The target is the multiple antibiotic resistance protein MarR from Rhodobacterales.

Target sequence: MTQHAHFHALLHSADLLEKRLTERLAPLGVRPRQARILVAIDVIGPTSQTILASEFDITKGSMSTMIDRLLSLDLVAREKSKTDMRGDIVSLTTKGTALIADIHDAWSDMDVIMEEALGVDKKQKLCTLARELVMALGGKIPGKR

Starting minibinder sequence: MEIPPFLTEAELREAIARGDNERVARELRRMRAFFRELFERGLPNSTEAVRRLRRTWSRITYLWEMNDNSPAAEAFLAE

Folding the sequences together gives this model.
């Protein structure tokens, strides 16, 4: 099981972090991607499913499926409009809005886990380099103003 | 090891809102130095009190970068 390409450690660490994030979000009743969508709606305000799909670089069908799940959880509301060519308008419910602070706490706990493992200096350097890599590869940091 | 007095999350949010980047950076550096000392000396760094400070640091750096004067926050994070 010898790995010759150094980037595998990055992929493996991301998988391990996402597993921990999934466990940390479980008491809130949401998965990592759902949490990201809720926070994006909180930042943008009421918006179309088309705009959300573009923000996450996924198909409108995939976004529609995820919004349906959030609707079933009563975390978002959707208004149908025949005049909006970009799709239905999605907004947070009172329940969804109340969850936002807990989601940010969960995300902060992931940073704490990294700091406990690496120390604050190595964690900060790793995260700065990761952000630089995302930008260099043409990625987008969702929700950044 | 006693936890030094730090500004609260509310005080740091207020400093960000009024654009007091020097105060935000100075306080975050003080907190980072404390976290560094705990780690380097092998002292208990996972107590609830320390975890709360780390969460504050994490939330404040995020807020500062995303909602205020991004160049000051980016310079701090590049340190």
């Amino acid at each position: 099981m010898t790995q010759h390409a150094h980037f595998h450690a990055l992929l493996h660490s991301a998988d391990l972090l996402e597993k921990r994030l999934t466990e940390r979000l479980a008491p809130l009743g949401v998965r990592p991607r759902q949490a990201r969508i809720l926070v994006a709606i909180d930042v943008i305000g009421p918006t179309s499913q088309t705009i959300l799909a573009s923000e996450f670089d996924i198909t409108k069908g995939s976004m529609s499926t995820m919004i349906d799940r959030l609707l079933s959880l009563d975390l978002v509301a959707r208004e149908k409009s025949k005049t909006d060519m970009r799709g239905d308008i999605v907004s947070l419910t009172t329940k969804g809005t109340a969850l936002i602070a807990d989601i940010h706490d969960a995300w902060s706990d992931m940073d704490v886990i990294m700091e406990e493992a690496l120390g604050v200096d190595k964690k900060q350097k790793l995260c700065t380099l990761a952000r630089e890599l995302v930008m260099a590869l043409g990625g987008k940091i969702p929700g950044k103003r | 090891m006693e936890i030094p007095p730090f500004l609260t999350e509310a005080e740091l949010r207020e400093a960000i809102a009024r654009g007091d980047n020097e105060r935000v950076a100075r306080e975050l550096r003080r907190m980072r130095a404390f976290f560094r000392e705990l780690f380097e000396r092998g002292l208990p760094n996972s107590t609830e009190a320390v975890r709360r400070l780390r969460r504050t640091w994490s939330r404040i750096t995020y807020l500062w970068e995303m909602n205020d004067n991004s160049p000051a926050a980016e310079a701090f994070l590049a340190e």

All structures and outcomes here are computed predictions, untested by experiment.

## Mutant 1

Is the mutant with binder substitutions Arg59 to Gln and Tyr62 to Leu predicted to bind more strongly or more weakly than its parent, the starting design?

Result: Far more weakly. In the parent, both helix 3 residues touch target His104, and Arg59 forms a salt bridge with target Asp105. The mutant cannot be placed reliably, and either substitution could be responsible.

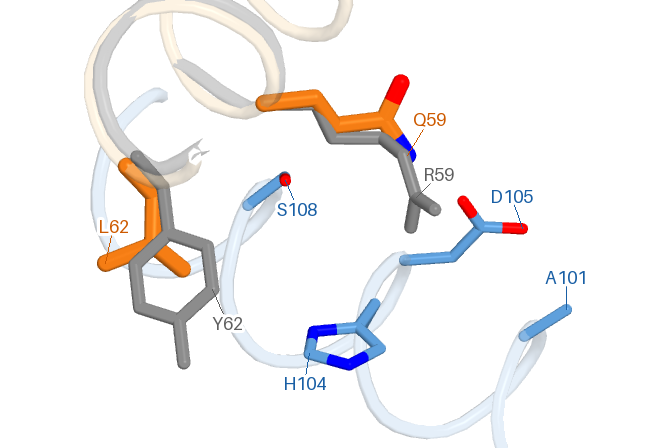
Arg59 to Gln and Tyr62 to Leu on the parent's pose, with old side chains gray, new ones orange, and target residues, including His104 and Asp105, blue. In every panel, a dashed line is a polar contact in that particular model; the text follows the consensus of the predictions, so the two can differ.

## Mutant 2

Does Leu63 to Arg reduce the binder's predicted affinity?

Result: No, it raises it, and this mutant becomes the parent. Leu63 has no lasting contact, whereas Arg63 rests against target Val43, probably thanks to its longer reach. Binder Met66 also gains contact with target Ala40.

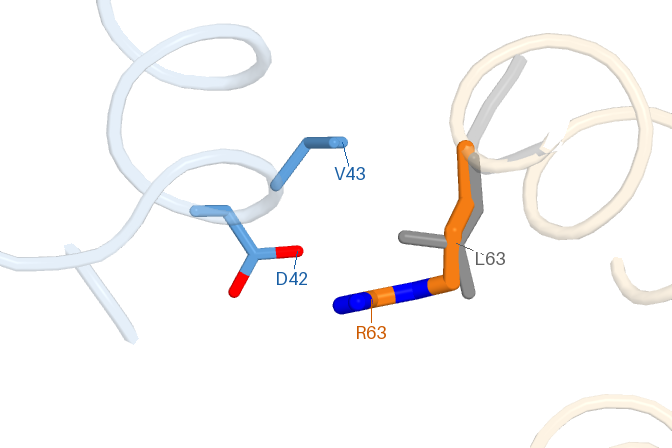
Leu63 to Arg near target Asp42 and Val43, overlaid on the mutant's pose.

## Mutant 3

Rank Ser58 to Gln plus Glu79 to Thr against the parent: which is expected to bind more strongly?

Result: The parent, by far. Its Ser58 hydrogen-bonds to target His104, and its terminal Glu79 makes a backbone hydrogen bond with target Gln124. The mutant finds no dependable pose. Glutamine may crowd the serine's site, though its effect is not isolated.

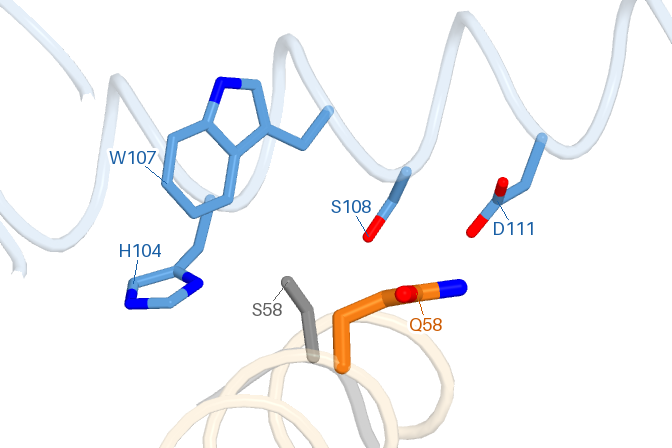
Ser58 to Gln on the parent's pose, near target His104, Trp107 and Ser108.

## Mutant 4

Do Glu65 to Thr and Asn69 to Arg give a stronger or a weaker predicted binder than the parent?

Result: A much weaker one, with an uncertain pose. Glu65 pairs with target Arg131 and touches target Ile141, while loop residue Asn69 has no regular partner. Removing an acid and adding a base probably suits this positive patch poorly.

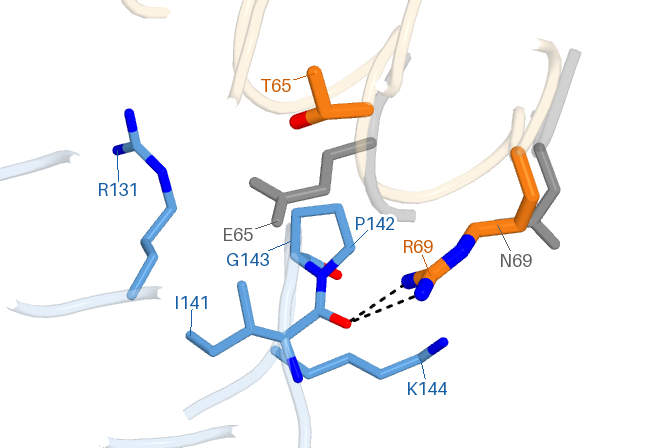
Glu65 to Thr and Asn69 to Arg near target Arg131, Ile141 and Lys144.

## Mutant 5

Do Arg59 to Ala and Asn67 to Leu lower the computed affinity?

Result: No, they raise it, and both are carried forward. Ala59 keeps the contact with target His104. Leu67 packs against target Val43, which Asn67 only grazes, and binder Arg63 gains a salt bridge with target Asp42. Hydrophobic packing and charge pairing may both help.

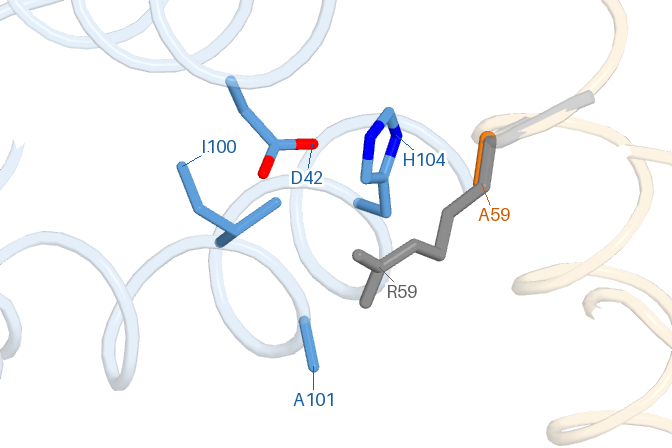
Arg59 to Ala with target Asp42, Ala101 and His104.

## Mutant 6

Which is predicted to bind more strongly, the parent or the mutant with Arg13 to Ser and Asn69 to Glu?

Result: The parent. In helix 1, Ser13 loses arginine's faint contact with target Asp42. Glu69, like asparagine, only brushes target Lys144 and Arg145. These marginal contacts do not readily explain the loss.

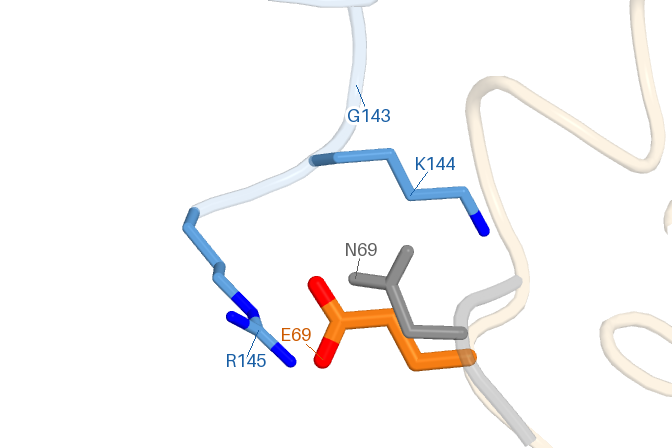
Asn69 to Glu beside target Gly143, Lys144 and Arg145.

## Mutant 7

Is the Ala78 to Gly mutant modelled as a stronger binder than the parent, or a weaker one?

Result: Neither; they are about equal, and the parent stays. Either residue at this helix 4 position hardly reaches target Thr128, so the methyl group seems to add little.

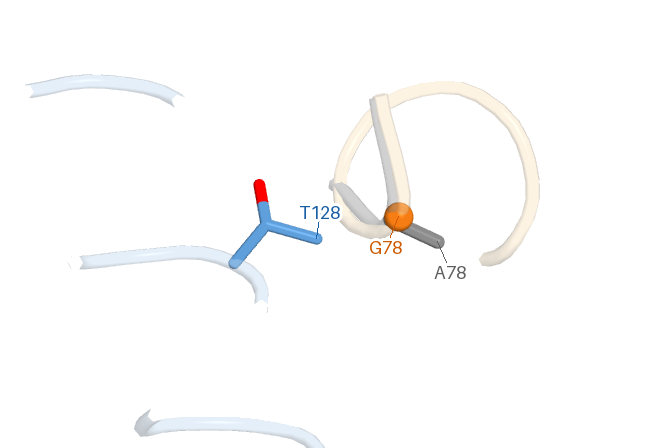
Ala78 to Gly beside target Thr128.

## Mutant 8

Do Arg36 to Met and Leu77 to Gly reduce predicted affinity?

Result: Yes. In helix 2, Met36 touches target Val120 and Asp121 but lacks arginine's salt bridge to that aspartate and hydrogen bond to target Gln124. Gly77 gives up leucine's packing against target Arg131. Either loss could matter.

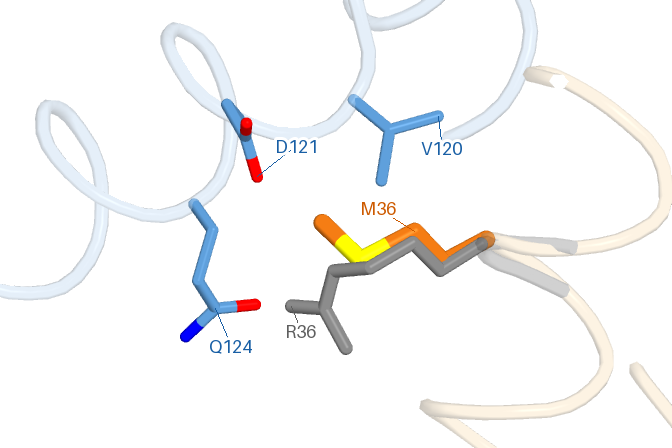
Arg36 to Met near target Val120, Asp121 and Gln124.

## Mutant 9

Rank Arg55 to Val plus Glu79 to Leu against the parent: which has the stronger computed binding?

Result: The parent. Arg55 touches target Ala101 and forms a salt bridge with target Asp105. Val55 lies against target His104 and Asp105 but offers no charge, and a new bridge from binder Arg51 to that aspartate apparently does not rescue the mutant. Leu79 keeps the backbone bond with target Gln124.

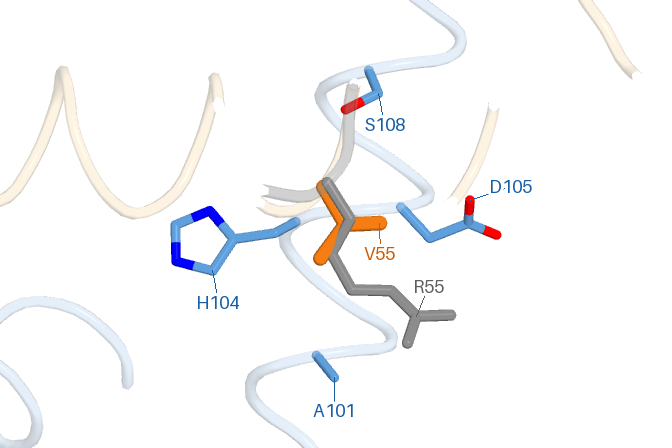
Arg55 to Val near target Ala101, His104 and Asp105.

## Mutant 10

With Asp68 to Ser and Leu77 to Phe, is predicted binding stronger or weaker than the parent's?

Result: Stronger, making this the new parent. In the loop, Ser68 makes a backbone hydrogen bond with target Lys144, where Asp68 has no stable contact. Phe77 packs against target Arg131 as leucine does, and its ring may better suit arginine's flat, charged end. Binder Tyr62 gains contact with target Val43, while binder Glu74 loses its salt bridge to target Lys144. Neither substitution can be credited alone.

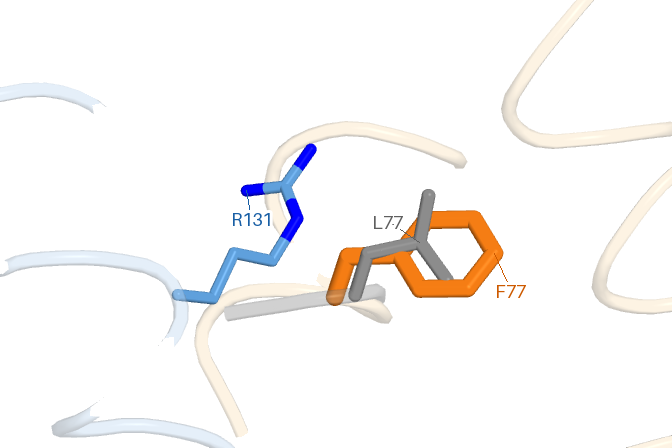
Leu77 to Phe beside target Arg131.

## Mutant 11

Do Ser58 to Ala and Glu65 to Lys reduce the expected affinity?

Result: Yes, sharply. Ala58 loses serine's hydrogen bond to target His104. Lys65 loses glutamate's contacts with target Arg131, Ile141 and Lys144, plausibly through charge repulsion. Binder Ser68 and Asn69 also let go of target Lys144.

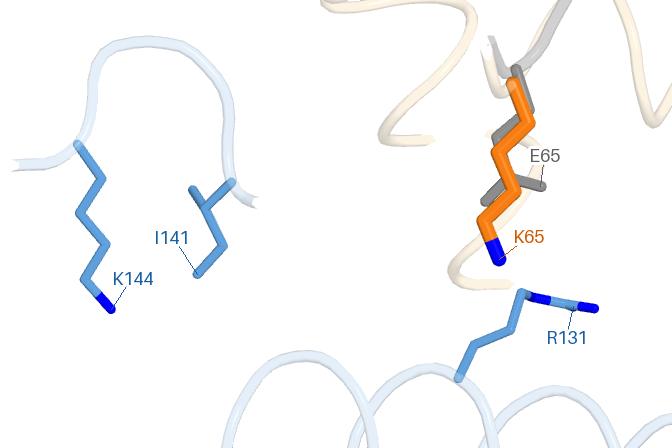
Glu65 to Lys near target Arg131, Ile141 and Lys144.

## Mutant 12

Which is predicted to bind more tightly, the parent or the mutant with Arg55 to His and Glu79 to Leu?

Result: The parent. His55 still touches target Ala101, but a hydrogen bond replaces the salt bridge to target Asp105. Leu79 trades the backbone bond with target Gln124 for packing against target Thr128 and Leu129. Losing either charge may contribute.

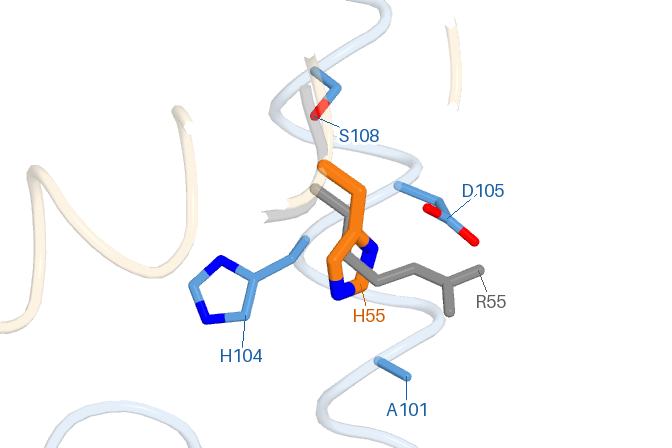
Arg55 to His near target Ala101, His104 and Asp105.

## Mutant 13

Do Ser58 to His and Glu65 to Gln make a stronger or a weaker predicted binder than the parent?

Result: A weaker one. His58 touches target Ser108 instead of bonding to target His104. Gln65 stays against target Ile141 and hydrogen-bonds to target Arg131, without the salt bridge. This partial hold may explain why the loss is milder than in mutant 11.

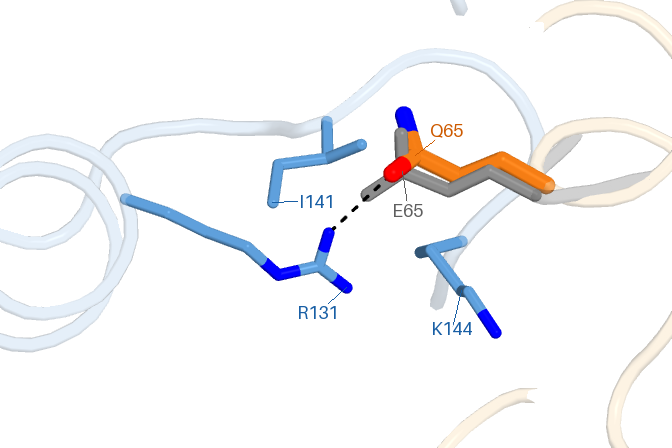
Glu65 to Gln near target Arg131, Ile141 and Lys144.

## Mutant 14

Does Glu79 to Lys reduce the modelled affinity?

Result: Yes. Lys79 keeps the backbone bond with target Gln124 and adds one with target Thr128, while binder Asn69 loses its hydrogen bond to target Lys144. The local contacts do not explain the decline, though the charge reversal might.

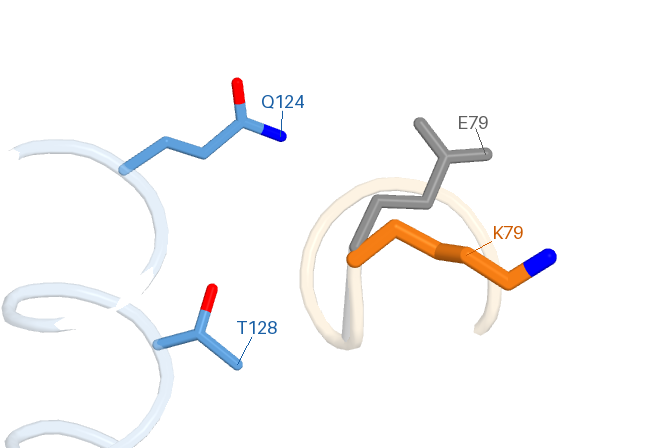
Glu79 to Lys beside target Gln124 and Thr128.

## Mutant 15

Rank Ala59 to His plus Glu65 to Lys against the parent: which is the stronger predicted binder?

Result: The parent, by a wide margin. Its Ala59 touches target His104 and its Glu65 pairs with target Arg131, whereas the mutant has no reliable placement. Repulsion of Lys65 is again plausible, and histidine's bulk may add to it.

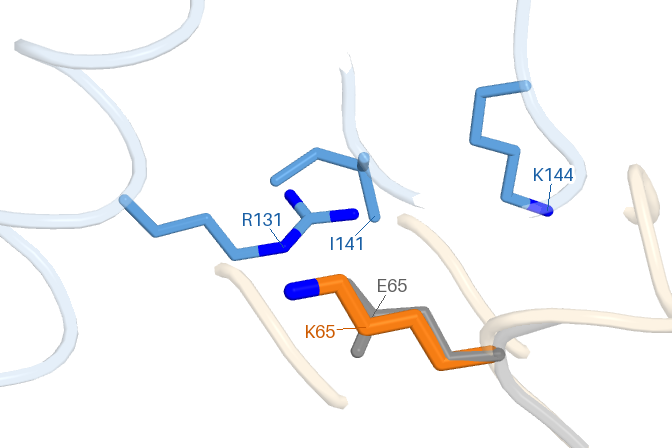
Glu65 to Lys on the parent's pose, near target Arg131, Ile141 and Lys144.

## Mutant 16

With Phe77 to Glu and Glu79 to Thr, is computed binding stronger or weaker than the parent's?

Result: Weaker. Glu77 makes a backbone bond with target Thr128 but loses the packing against target Arg131 and, despite its charge, forms no salt bridge there. Thr79 only skims target Gln124, losing the backbone bond. Position 77 seems better served by packing than by charge.

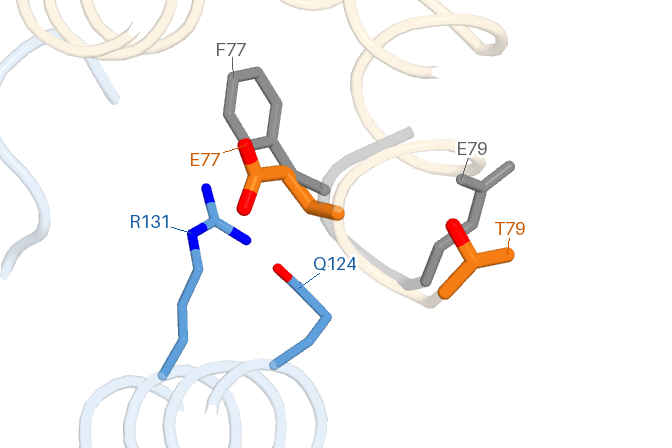
Phe77 to Glu and Glu79 to Thr near target Gln124 and Arg131.

## Mutant 17

Does Phe39 to Trp reduce predicted affinity?

Result: No, it leaves it about as is, and the parent is kept. From helix 2, either ring lies against target Gly119 and Val120, although with tryptophan binder Arg36 loses contact with that valine. The larger ring appears to offer no advantage.

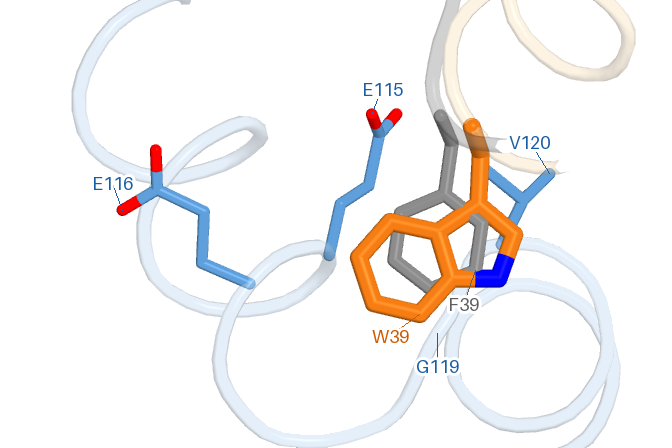
Phe39 to Trp near target Gly119 and Val120.

## What the predictions favor

The best design is mutant 10, predicted to bind far better than the start. It carries Arg59 to Ala, Leu63 to Arg, Asn67 to Leu, Asp68 to Ser and Leu77 to Phe.

Final sequence: MEIPPFLTEAELREAIARGDNERVARELRRMRAFFRELFERGLPNSTEAVRRLRRTWSAITYRWEMLSNSPAAEAFFAE

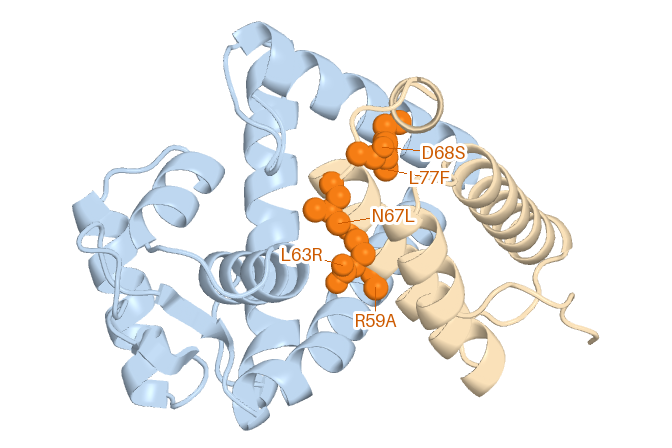
The final complex, with the target pale blue, the binder pale orange and side chains that differ from the start as orange spheres.

Binder helix 3 carries most of the modelled interface. The predictions favor covering target Val43 and its neighbors with the binder's aromatic Tyr62, hydrophobic Met66 and Leu67, and long Arg63, which also pairs with target Asp42 and is the only gain shown by a single substitution. They favor small residues, Ser58 and Ala59, against target His104, and complementary charges on either side: Arg55 for target Asp105 and Glu65 for target Arg131.

Beyond that helix, they favor Arg36 opposite target Asp121, an aromatic ring at 39 against target Val120, Ser68 beside target Lys144, Phe77 against target Arg131, and glutamate at 79.

Above all, the predictions argue against replacing binder Glu65 or Ser58, since every such mutant fares worse, although each carries a second substitution. With the same caveat, they discourage removing Tyr62, the arginines at 36 and 55, or the hydrophobic side chain at 77. Lysine at 79 weakens predicted binding on its own.